Substitutions in a nanobody designed against a Streptomyces epimerase/dehydratase

The target was a Streptomyces protein of the NAD-dependent epimerase/dehydratase family, and the sequence used may represent a single domain of it. The site spanned exposed strand residues, a short stretch of helix and the adjoining loops, and it presented both hydrophobic and charged side chains. All structures and effects described here were computed by structure prediction, and none was confirmed by experiment.

The target sequence was: MPDTHSTATPAIPRRALVTGAAGFIGSHLAQTLAQAGTTVIGVDRRDPTRDQTAAANLAPLHGLPGYLHITADLLNCAIDPLLFDADAIFHLAGIPGVRPSWGPQFSEYVNANILATQRLLDAATRMRVPRLVVASSSSV

The starting binder, a nanobody (VHH), had the sequence: QVQLVESGGGLVQPGGRLRLSCAASGFTISYAFVQWYRQSPGTERELVAAILVAVDAIDYGDSVKGRFTISRDNAKTTVYLEMNSLKPEDTATYYCSADGRKRIYWGRGTQVTVSS

In silico complex, binder last:
């Protein structure tokens, strides 16, 4: 019955943004949410036409009902439109899978992730998103 | 009161064209996540096309990519599905849905039949 879709349980978000969606954790979370009936907007700066790991992670999401993938950088994209009527944000962008190196490049990586998170938090406040889950890691 | 009404279905020969419309009333589509699905009897619902209107982010199902085009007209509160190079396998009931204003809305569907 296509007309009964609005009665999902309160614990399952109706609409969610998943950042880092082309990563291992983000893509699996996005798939699980979409299969449970959540509308999932996935965002990640990695371009799957140029990044084979991102493409492999996103392959199960291709054509999956309820999932839409956006290749964009949180540092400079318009975040507010991605959050209209969102019930939850799962912020997974910036979780290290494999660190490229120690030193100044790692510091720039960390600073960019902090700024992206700040922009996302500001947008979440403006758009009154009720739930934000931020992944963190001690393996910086 | 939100309504979605699909139109534009019909009978067409293989290789033909149709344009489906999903007209929204009581609902601004400017920020909506709108999807077209299709379903044949005895099968599961298949994603055909999706658009996040606010940013014009678009995706297509594999079976229709390159043949179908989704578009929108915010002033008419309408999302379109332009279907080209139609095949008998495209025969189905086509539904639109819109996810906005804290719930998901569905249309009643429009039949597309591709037959020689």
């Amino acid at each position: 019955m296509p007309d009964t879709h609005s009665t999902a349980t309160p614990a399952i978000p109706r609409r969610a943004l998943v950042t880092g969606a082309a990563g291992f954790i983000g893509s699996h979370l996005a798939q699980t949410l979409a299969q449970a009936g959540t509308t999932v907007i996935g965002v990640d700066r990695r371009d799957p036409t140029r990044d084979q790991t991102a493409a492999a992670n996103l392959a199960p999401l291709h054509g999956l009902p309820g999932y839409l993938h956006i290749t964009a950088d949180l540092l400079n994209c318009a975040i507010d439109p991605l959050l209209f009527d969102a019930d939850a944000i799962f912020h997974l962008a910036g979780i290290p899978g494999v660190r490229p190196s120690w030193g100044p490049q790692f510091s720039e990586y960390v600073n960019a992730n902090i700024l992206a998170t700040q922009r996302l938090l500001d947008a979440a406040t403006r758009m009154r998103v009720p739930r934000l889950v931020v992944a963190s890691s001690s393996s910086v | 009161q939100v309504q979605l009404v699909e139109s534009g279905g019909g009978l067409v020969q293989p290789g033909g064209r149709l344009r489906l419309s999903c007209a929204a009333s009581g609902f601004t589509i400017s920020y909506a996540f709108v999807q077209w699905y299709r379903q044949s009897p005895g099968t599961e619902r298949e994603l055909v096309a999706a658009i996040l209107v606010a940013v014009d982010a678009i995706d297509y199902g594999d079976s229709v990519k390159g043949r179908f085009t989704i578009s929108r007209d915010n002033a008419k509160t309408t999302v379109y599905l332009e279907m080209n190079s139609l095949k008998p396998e495209d025969t189905a009931t086509y539904y639109c849905s819109a996810d906005g204003r804290k719930r998901i809305y569905w249309g009643r569907g429009t039949q597309v039949t591709v037959s020689s």

Residues were numbered sequentially along each chain, without an antibody scheme. In the starting model, CDR1 placed Y31 against target F84 and F33 against target T39, G66 and L68, while Q35 hydrogen-bonded to the backbone of target G66. In CDR2, L52 lay on target I41, V55 on target P81 and L82, and A57 on target I70. CDR3 reached target R14, R15 and T39 through D99 and K102, and the framework met the target loop around H62. Each mutant was built on and compared with the baseline, the best design at that point.

The CDR2 mutant A54M/A57F underperformed the starting design by a wide margin in silico. Binder A54 had only grazed target P81, and A57 had rested on target I70. With both enlarged, the nanobody could no longer be placed reliably. There may have been too little room for the added bulk, although the two substitutions were not separated.

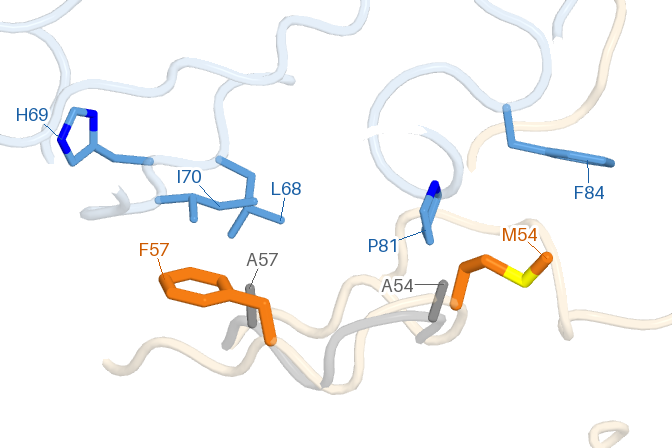
Binder substitutions A54M and A57F with target L68, H69, I70, P81 and F84, showing old side chains in gray, new ones in orange and target residues in blue. In every panel, a dashed line is a polar contact in that particular model; only those that persist from model to model count as bonds in the text.

Predicted binding was greatly reduced for D59G/G100R. In CDR2, D59 had lightly touched target H62 and L68, and the glycine made similarly faint contact with target P65, Y67 and L68. The new CDR3 arginine scarcely reached target D85. The nanobody shifted, gaining some packing elsewhere but losing the hold of F33 and Q35 on target G66 and of Y37 on target P65.

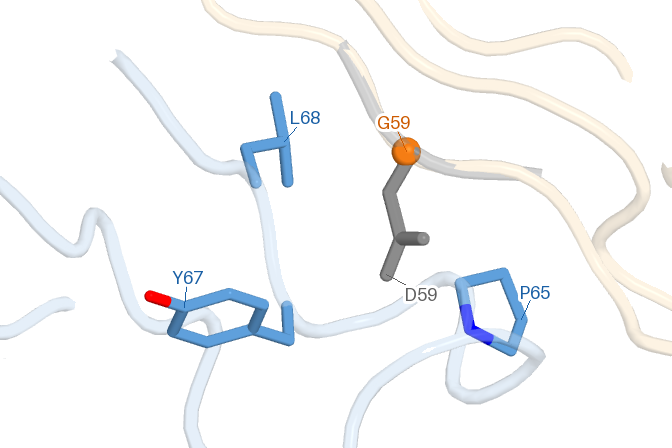
Binder substitution D59G with target P65, Y67 and L68, the old binder superimposed on the new pose.

I58T/G100R outperformed the starting design in silico and became the baseline. CDR2 position 58 stayed in marginal contact with target L68. Whereas binder G100 had only brushed target R14 and D85, the arginine now lay against D85 and formed a salt bridge with it. This charge pairing was a plausible source of the gain, though I58T may have contributed. Since G100R was tolerated here, D59G was the likelier cause of the preceding loss.

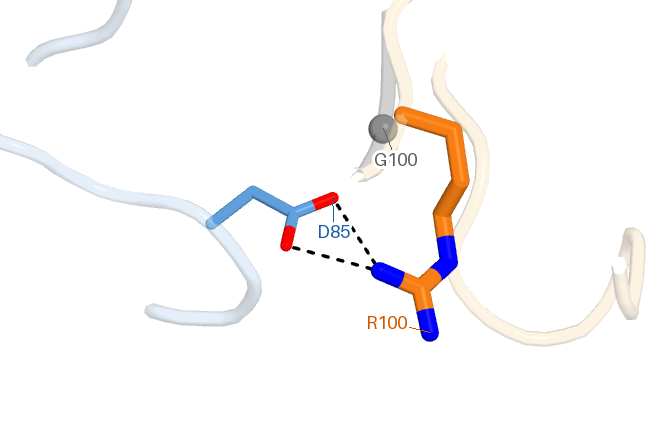
Binder substitution G100R with target D85.

A50V, in CDR2, was predicted to improve binding and was carried forward. The alanine had hardly reached target L68, whereas valine packed against it, and the backbone of binder Y31 gained a hydrogen bond to target R15. The modestly larger nonpolar side chain probably filled a gap over the exposed leucine.

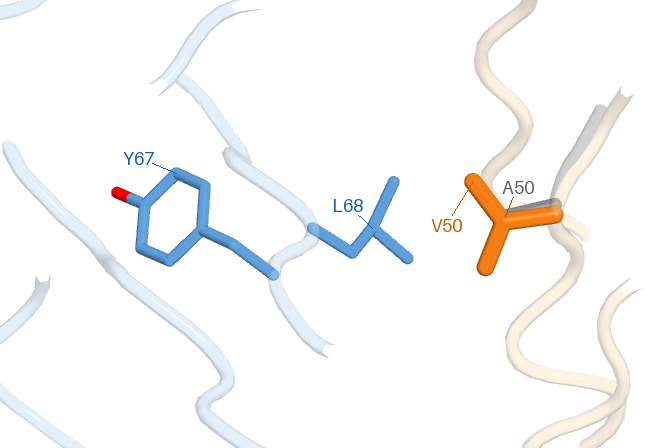
Binder substitution A50V with target Y67 and L68.

L52R, also in CDR2, was predicted to impair binding severely. The leucine had covered target I41, and the arginine mutant yielded no dependable model of the complex. A long, charged side chain was presumably ill suited to this hydrophobic strand surface, where it would have to give up its surrounding water.

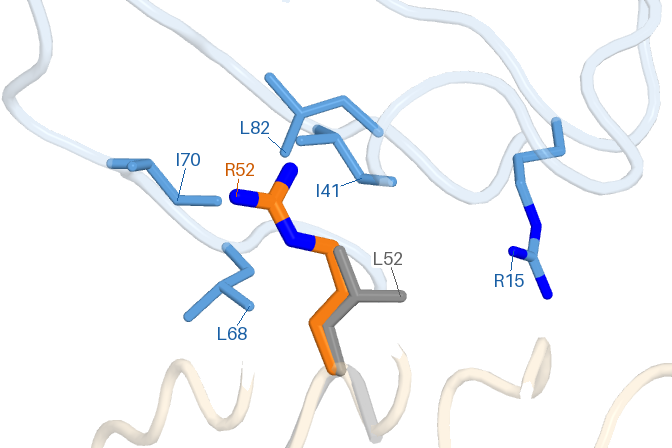
Binder substitution L52R, overlaid on the earlier pose, with target R15, I41, L68, I70 and L82.

With F33Y/D59E, predicted binding was sharply reduced. In CDR1, F33 had contacted target T39, I41, G66 and L68, of which tyrosine kept only T39 and L68. The hydrogen bonds from binder Y31 to target R15 and from binder Q35 to target G66 also disappeared. Binder E59 remained as peripheral as the aspartate. The tyrosine hydroxyl may have disturbed a close fit, but the glutamate could not be excluded as a cause.

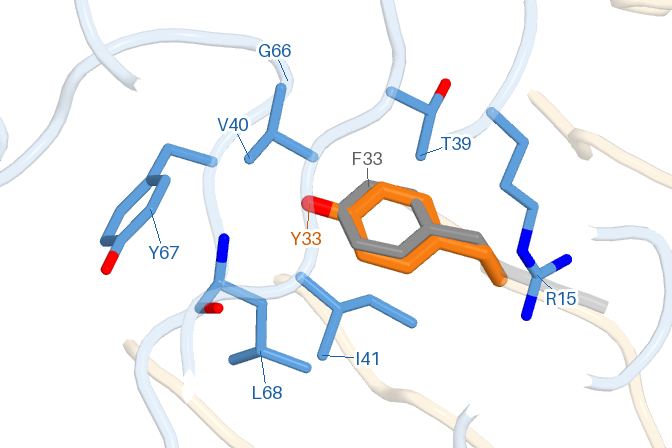
Binder substitution F33Y with target residues including R15, T39, I41, G66 and L68.

Y31W/V55L underperformed the baseline in silico. The CDR1 tryptophan kept the contact with target F84 and added target P81, but lost the backbone hydrogen bond to target R15. In CDR2, leucine met target P81 and L82 as valine had, while binder A54 lost the packing it had by then acquired on P81. The larger side chains may have crowded one another at the helix.

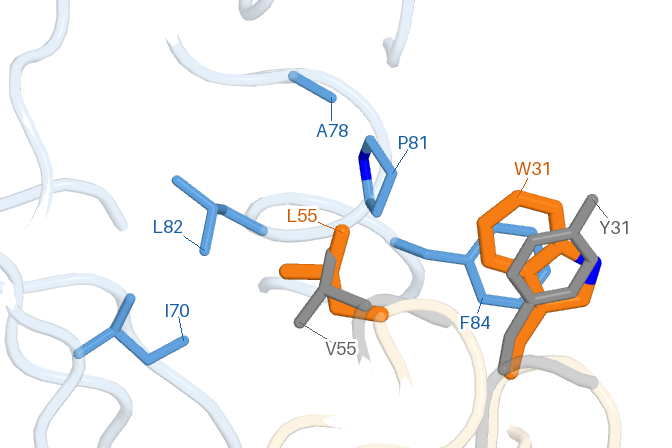
Binder substitutions Y31W and V55L with target I70, A78, P81, L82 and F84.

S30D left predicted binding essentially unchanged and was not retained. Neither serine nor aspartate at this CDR1 position made a persistent contact with the target, which probably explained why the added charge mattered so little.

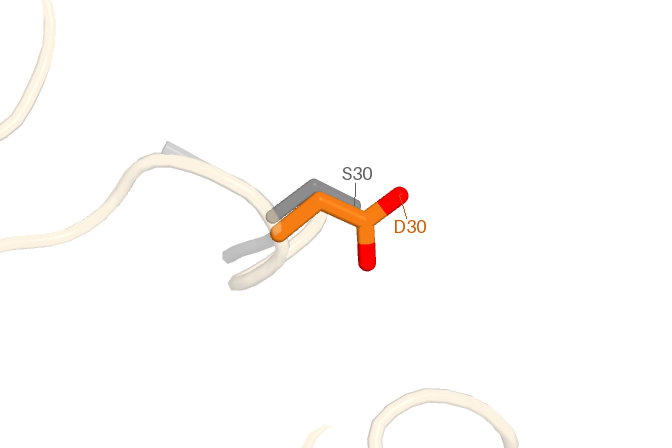
Binder substitution S30D, with no target residue near enough to be drawn.

D59G/D99Y was predicted to impair binding greatly. In CDR3, D99 had formed a salt bridge and a backbone hydrogen bond with target R15, and had both packed against and hydrogen-bonded to target T39. The mutant had no reliable binding orientation. Tyrosine could not supply the negative charge that suited this basic patch, but D59G, which removed a side chain near target H62 and L68, had already accompanied a large loss and may have shared responsibility.

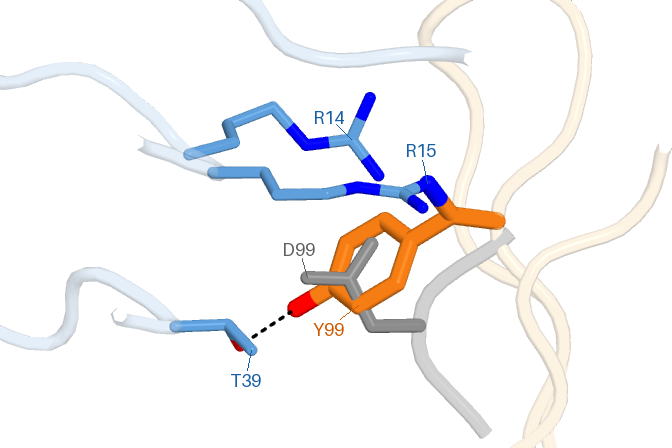
Binder substitution D99Y with target R14, R15 and T39.

In silico, A57R/R100P underperformed the baseline heavily. Binder R57 still lay on target I70, as the alanine had. Proline gave up the packing of binder R100 on target F84 and its salt bridge to target D85, and new contacts made by binder L52 and K102 did not compensate. A charge beside the hydrophobic I70, a constrained CDR3 backbone, or both could have accounted for the result.

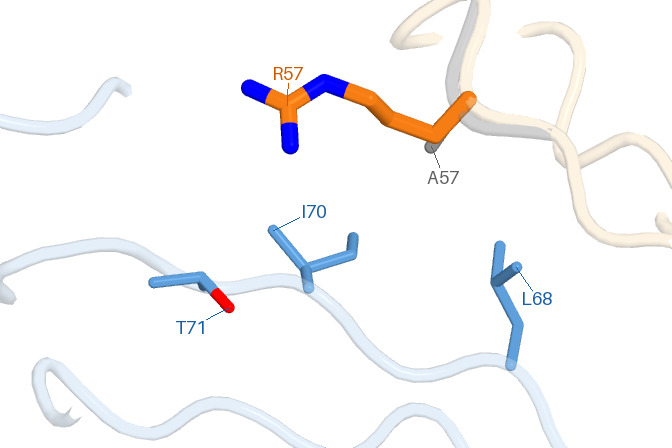
Binder substitution A57R with target L68, I70 and T71.

Predicted binding was reduced by Y31D/V55I. The aspartate still touched target F84 but lacked the backbone hydrogen bond to target R15, and the isoleucine kept target P81 while exchanging L82 for I70. Binder A54 and D99 lost packing on target P81 and T39, respectively, and the salt bridge from binder R100 to target D85 broke. A carboxylate was probably a poorer partner for F84 than an aromatic ring, although its effect was not isolated.

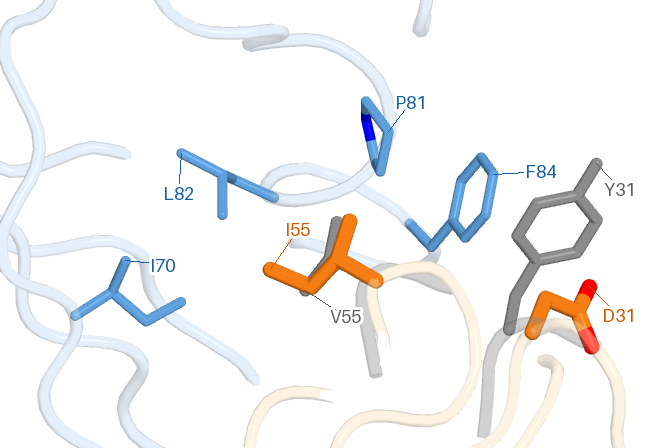
Binder substitutions Y31D and V55I with target I70, P81, L82 and F84.

On its own, D59Y was predicted to impair binding severely. The aspartate had made only glancing contact with target H62 and L68, yet with tyrosine the complex could not be modelled with confidence. These contacts did not explain so large an effect. Every mutant altered at this position, whether to glycine, glutamate or tyrosine, fared far worse, suggesting a role for the aspartate beyond direct contact.

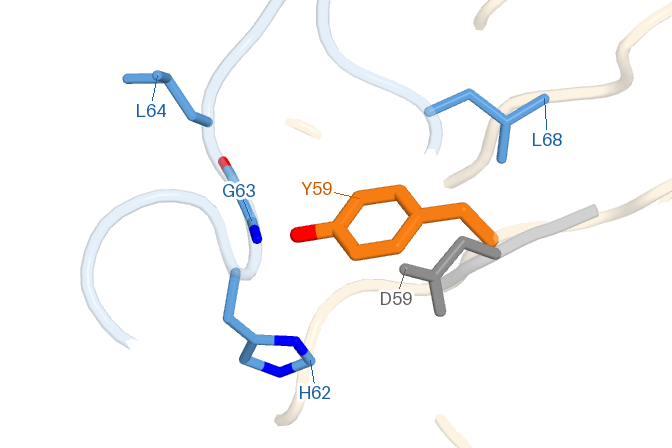
Binder substitution D59Y, overlaid on the earlier pose, with target H62, G63, L64 and L68.

The mutant V50N/R100Q underperformed in silico. Asparagine traded the packing of valine on target L68 for a hydrogen bond to the backbone of target Y67. Glutamine stayed against target F84 without the salt bridge to target D85, and binder D99 lost its salt bridge to target R15. Given the earlier benefit of A50V, the missing hydrophobic contact probably contributed.

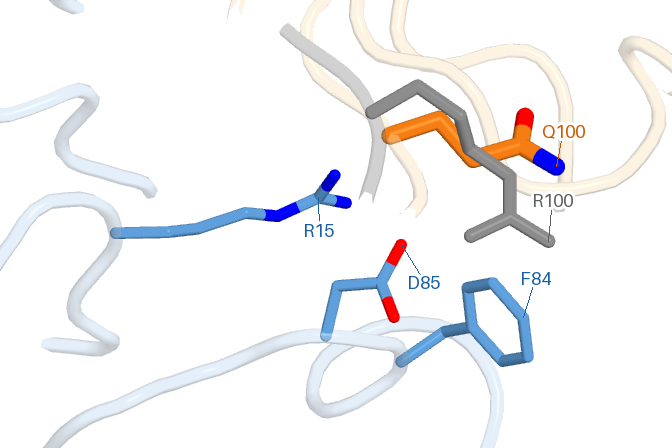
Binder substitution R100Q with target R15, F84 and D85.

Predicted binding was improved by A54S/R100A, which became the baseline. In CDR2, serine preserved the contact of alanine with target P81, added a hydrogen bond to its backbone and also reached target F84. Binder A100 lost both the F84 contact and the salt bridge to target D85. Meanwhile, binder K102 gained a backbone hydrogen bond to D85 and lost a salt bridge to target D87. The arginine was therefore dispensable in this setting. The small hydroxyl side chain plausibly suited the helix, but the gain could not be assigned to either substitution alone.

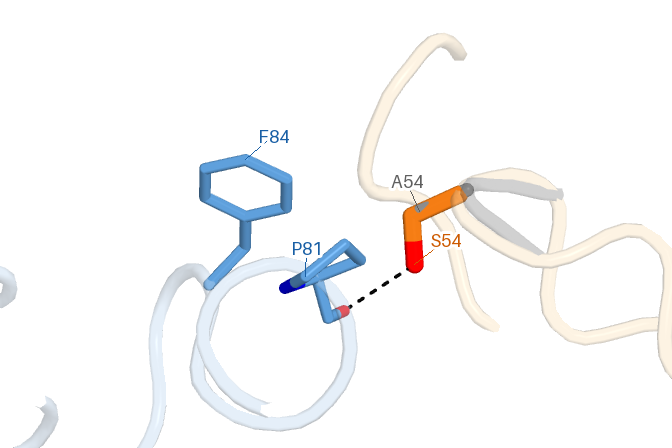
Binder substitution A54S with target P81 and F84.

Y31L/L52E greatly underperformed this baseline in silico. Binder Y31 had engaged target F84 and R15, and L52 had covered target I41, but the mutant gave no trustworthy pose. As with L52R, a charge placed over I41 was a likely cause, possibly compounded by the loss of the aromatic ring.

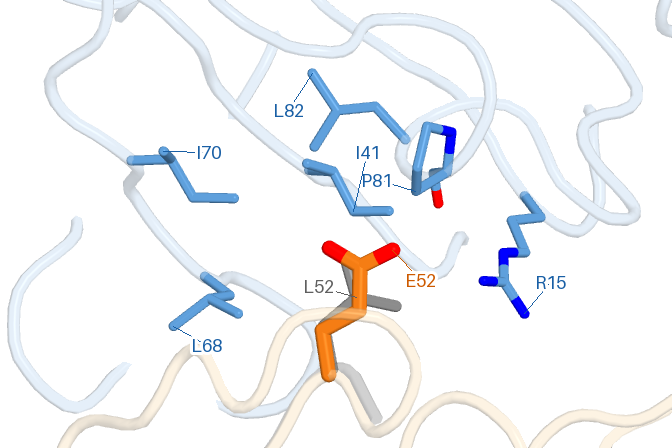
Binder substitution L52E, overlaid on the earlier pose, with target residues including R15, I41, L68 and I70.

For I104V, predicted binding was about the same, and the baseline was kept. The CDR3 isoleucine had rested against target R14, which the shorter valine barely reached, so this contact appeared to contribute little.

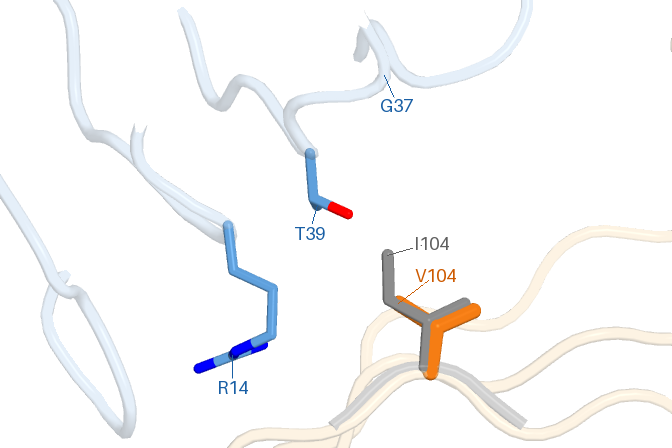
Binder substitution I104V with target R14, G37 and T39.

The best design overall carried A50V/A54S/I58T/G100A, with position 100 having passed through arginine, and it far outperformed the starting nanobody in silico.

Its sequence was: QVQLVESGGGLVQPGGRLRLSCAASGFTISYAFVQWYRQSPGTERELVAVILVSVDATDYGDSVKGRFTISRDNAKTTVYLEMNSLKPEDTATYYCSADARKRIYWGRGTQVTVSS

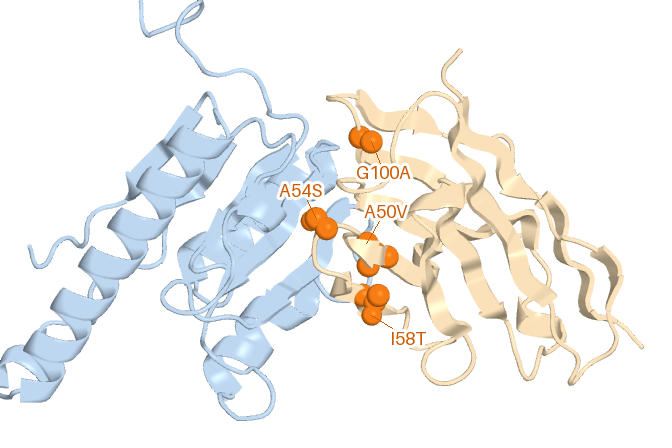
The final complex, with the target in pale blue, the binder in pale orange and side chains that differ from the start as orange spheres.

Taken together, the predictions favored a closely fitted nonpolar surface over the target strands and helix. Binder F33 covered target T39, I41, G66 and L68, with V50 on L68, L52 on I41 and the small A57 on I70. Binder V55 met target P81 and L82, and the aromatic Y31 met target F84. Around this core they favored specific polar partners: an acidic D99 for target R14 and R15, Q35 for the backbone of target G66, a small hydrogen-bonding S54 for that of target P81, and the CDR3 backbone for target D85. Binder D59 was best preserved despite its sparse contacts, whereas position 100 needed no charge. The predictions argued most clearly against a charge at binder position 52 and against replacing D59. On the weaker evidence of paired substitutions, they also disfavored added bulk at binder positions 31, 33, 54, 55 and 57, aspartate at 31, a polar residue at 50, loss of the acid at 99 and proline at 100.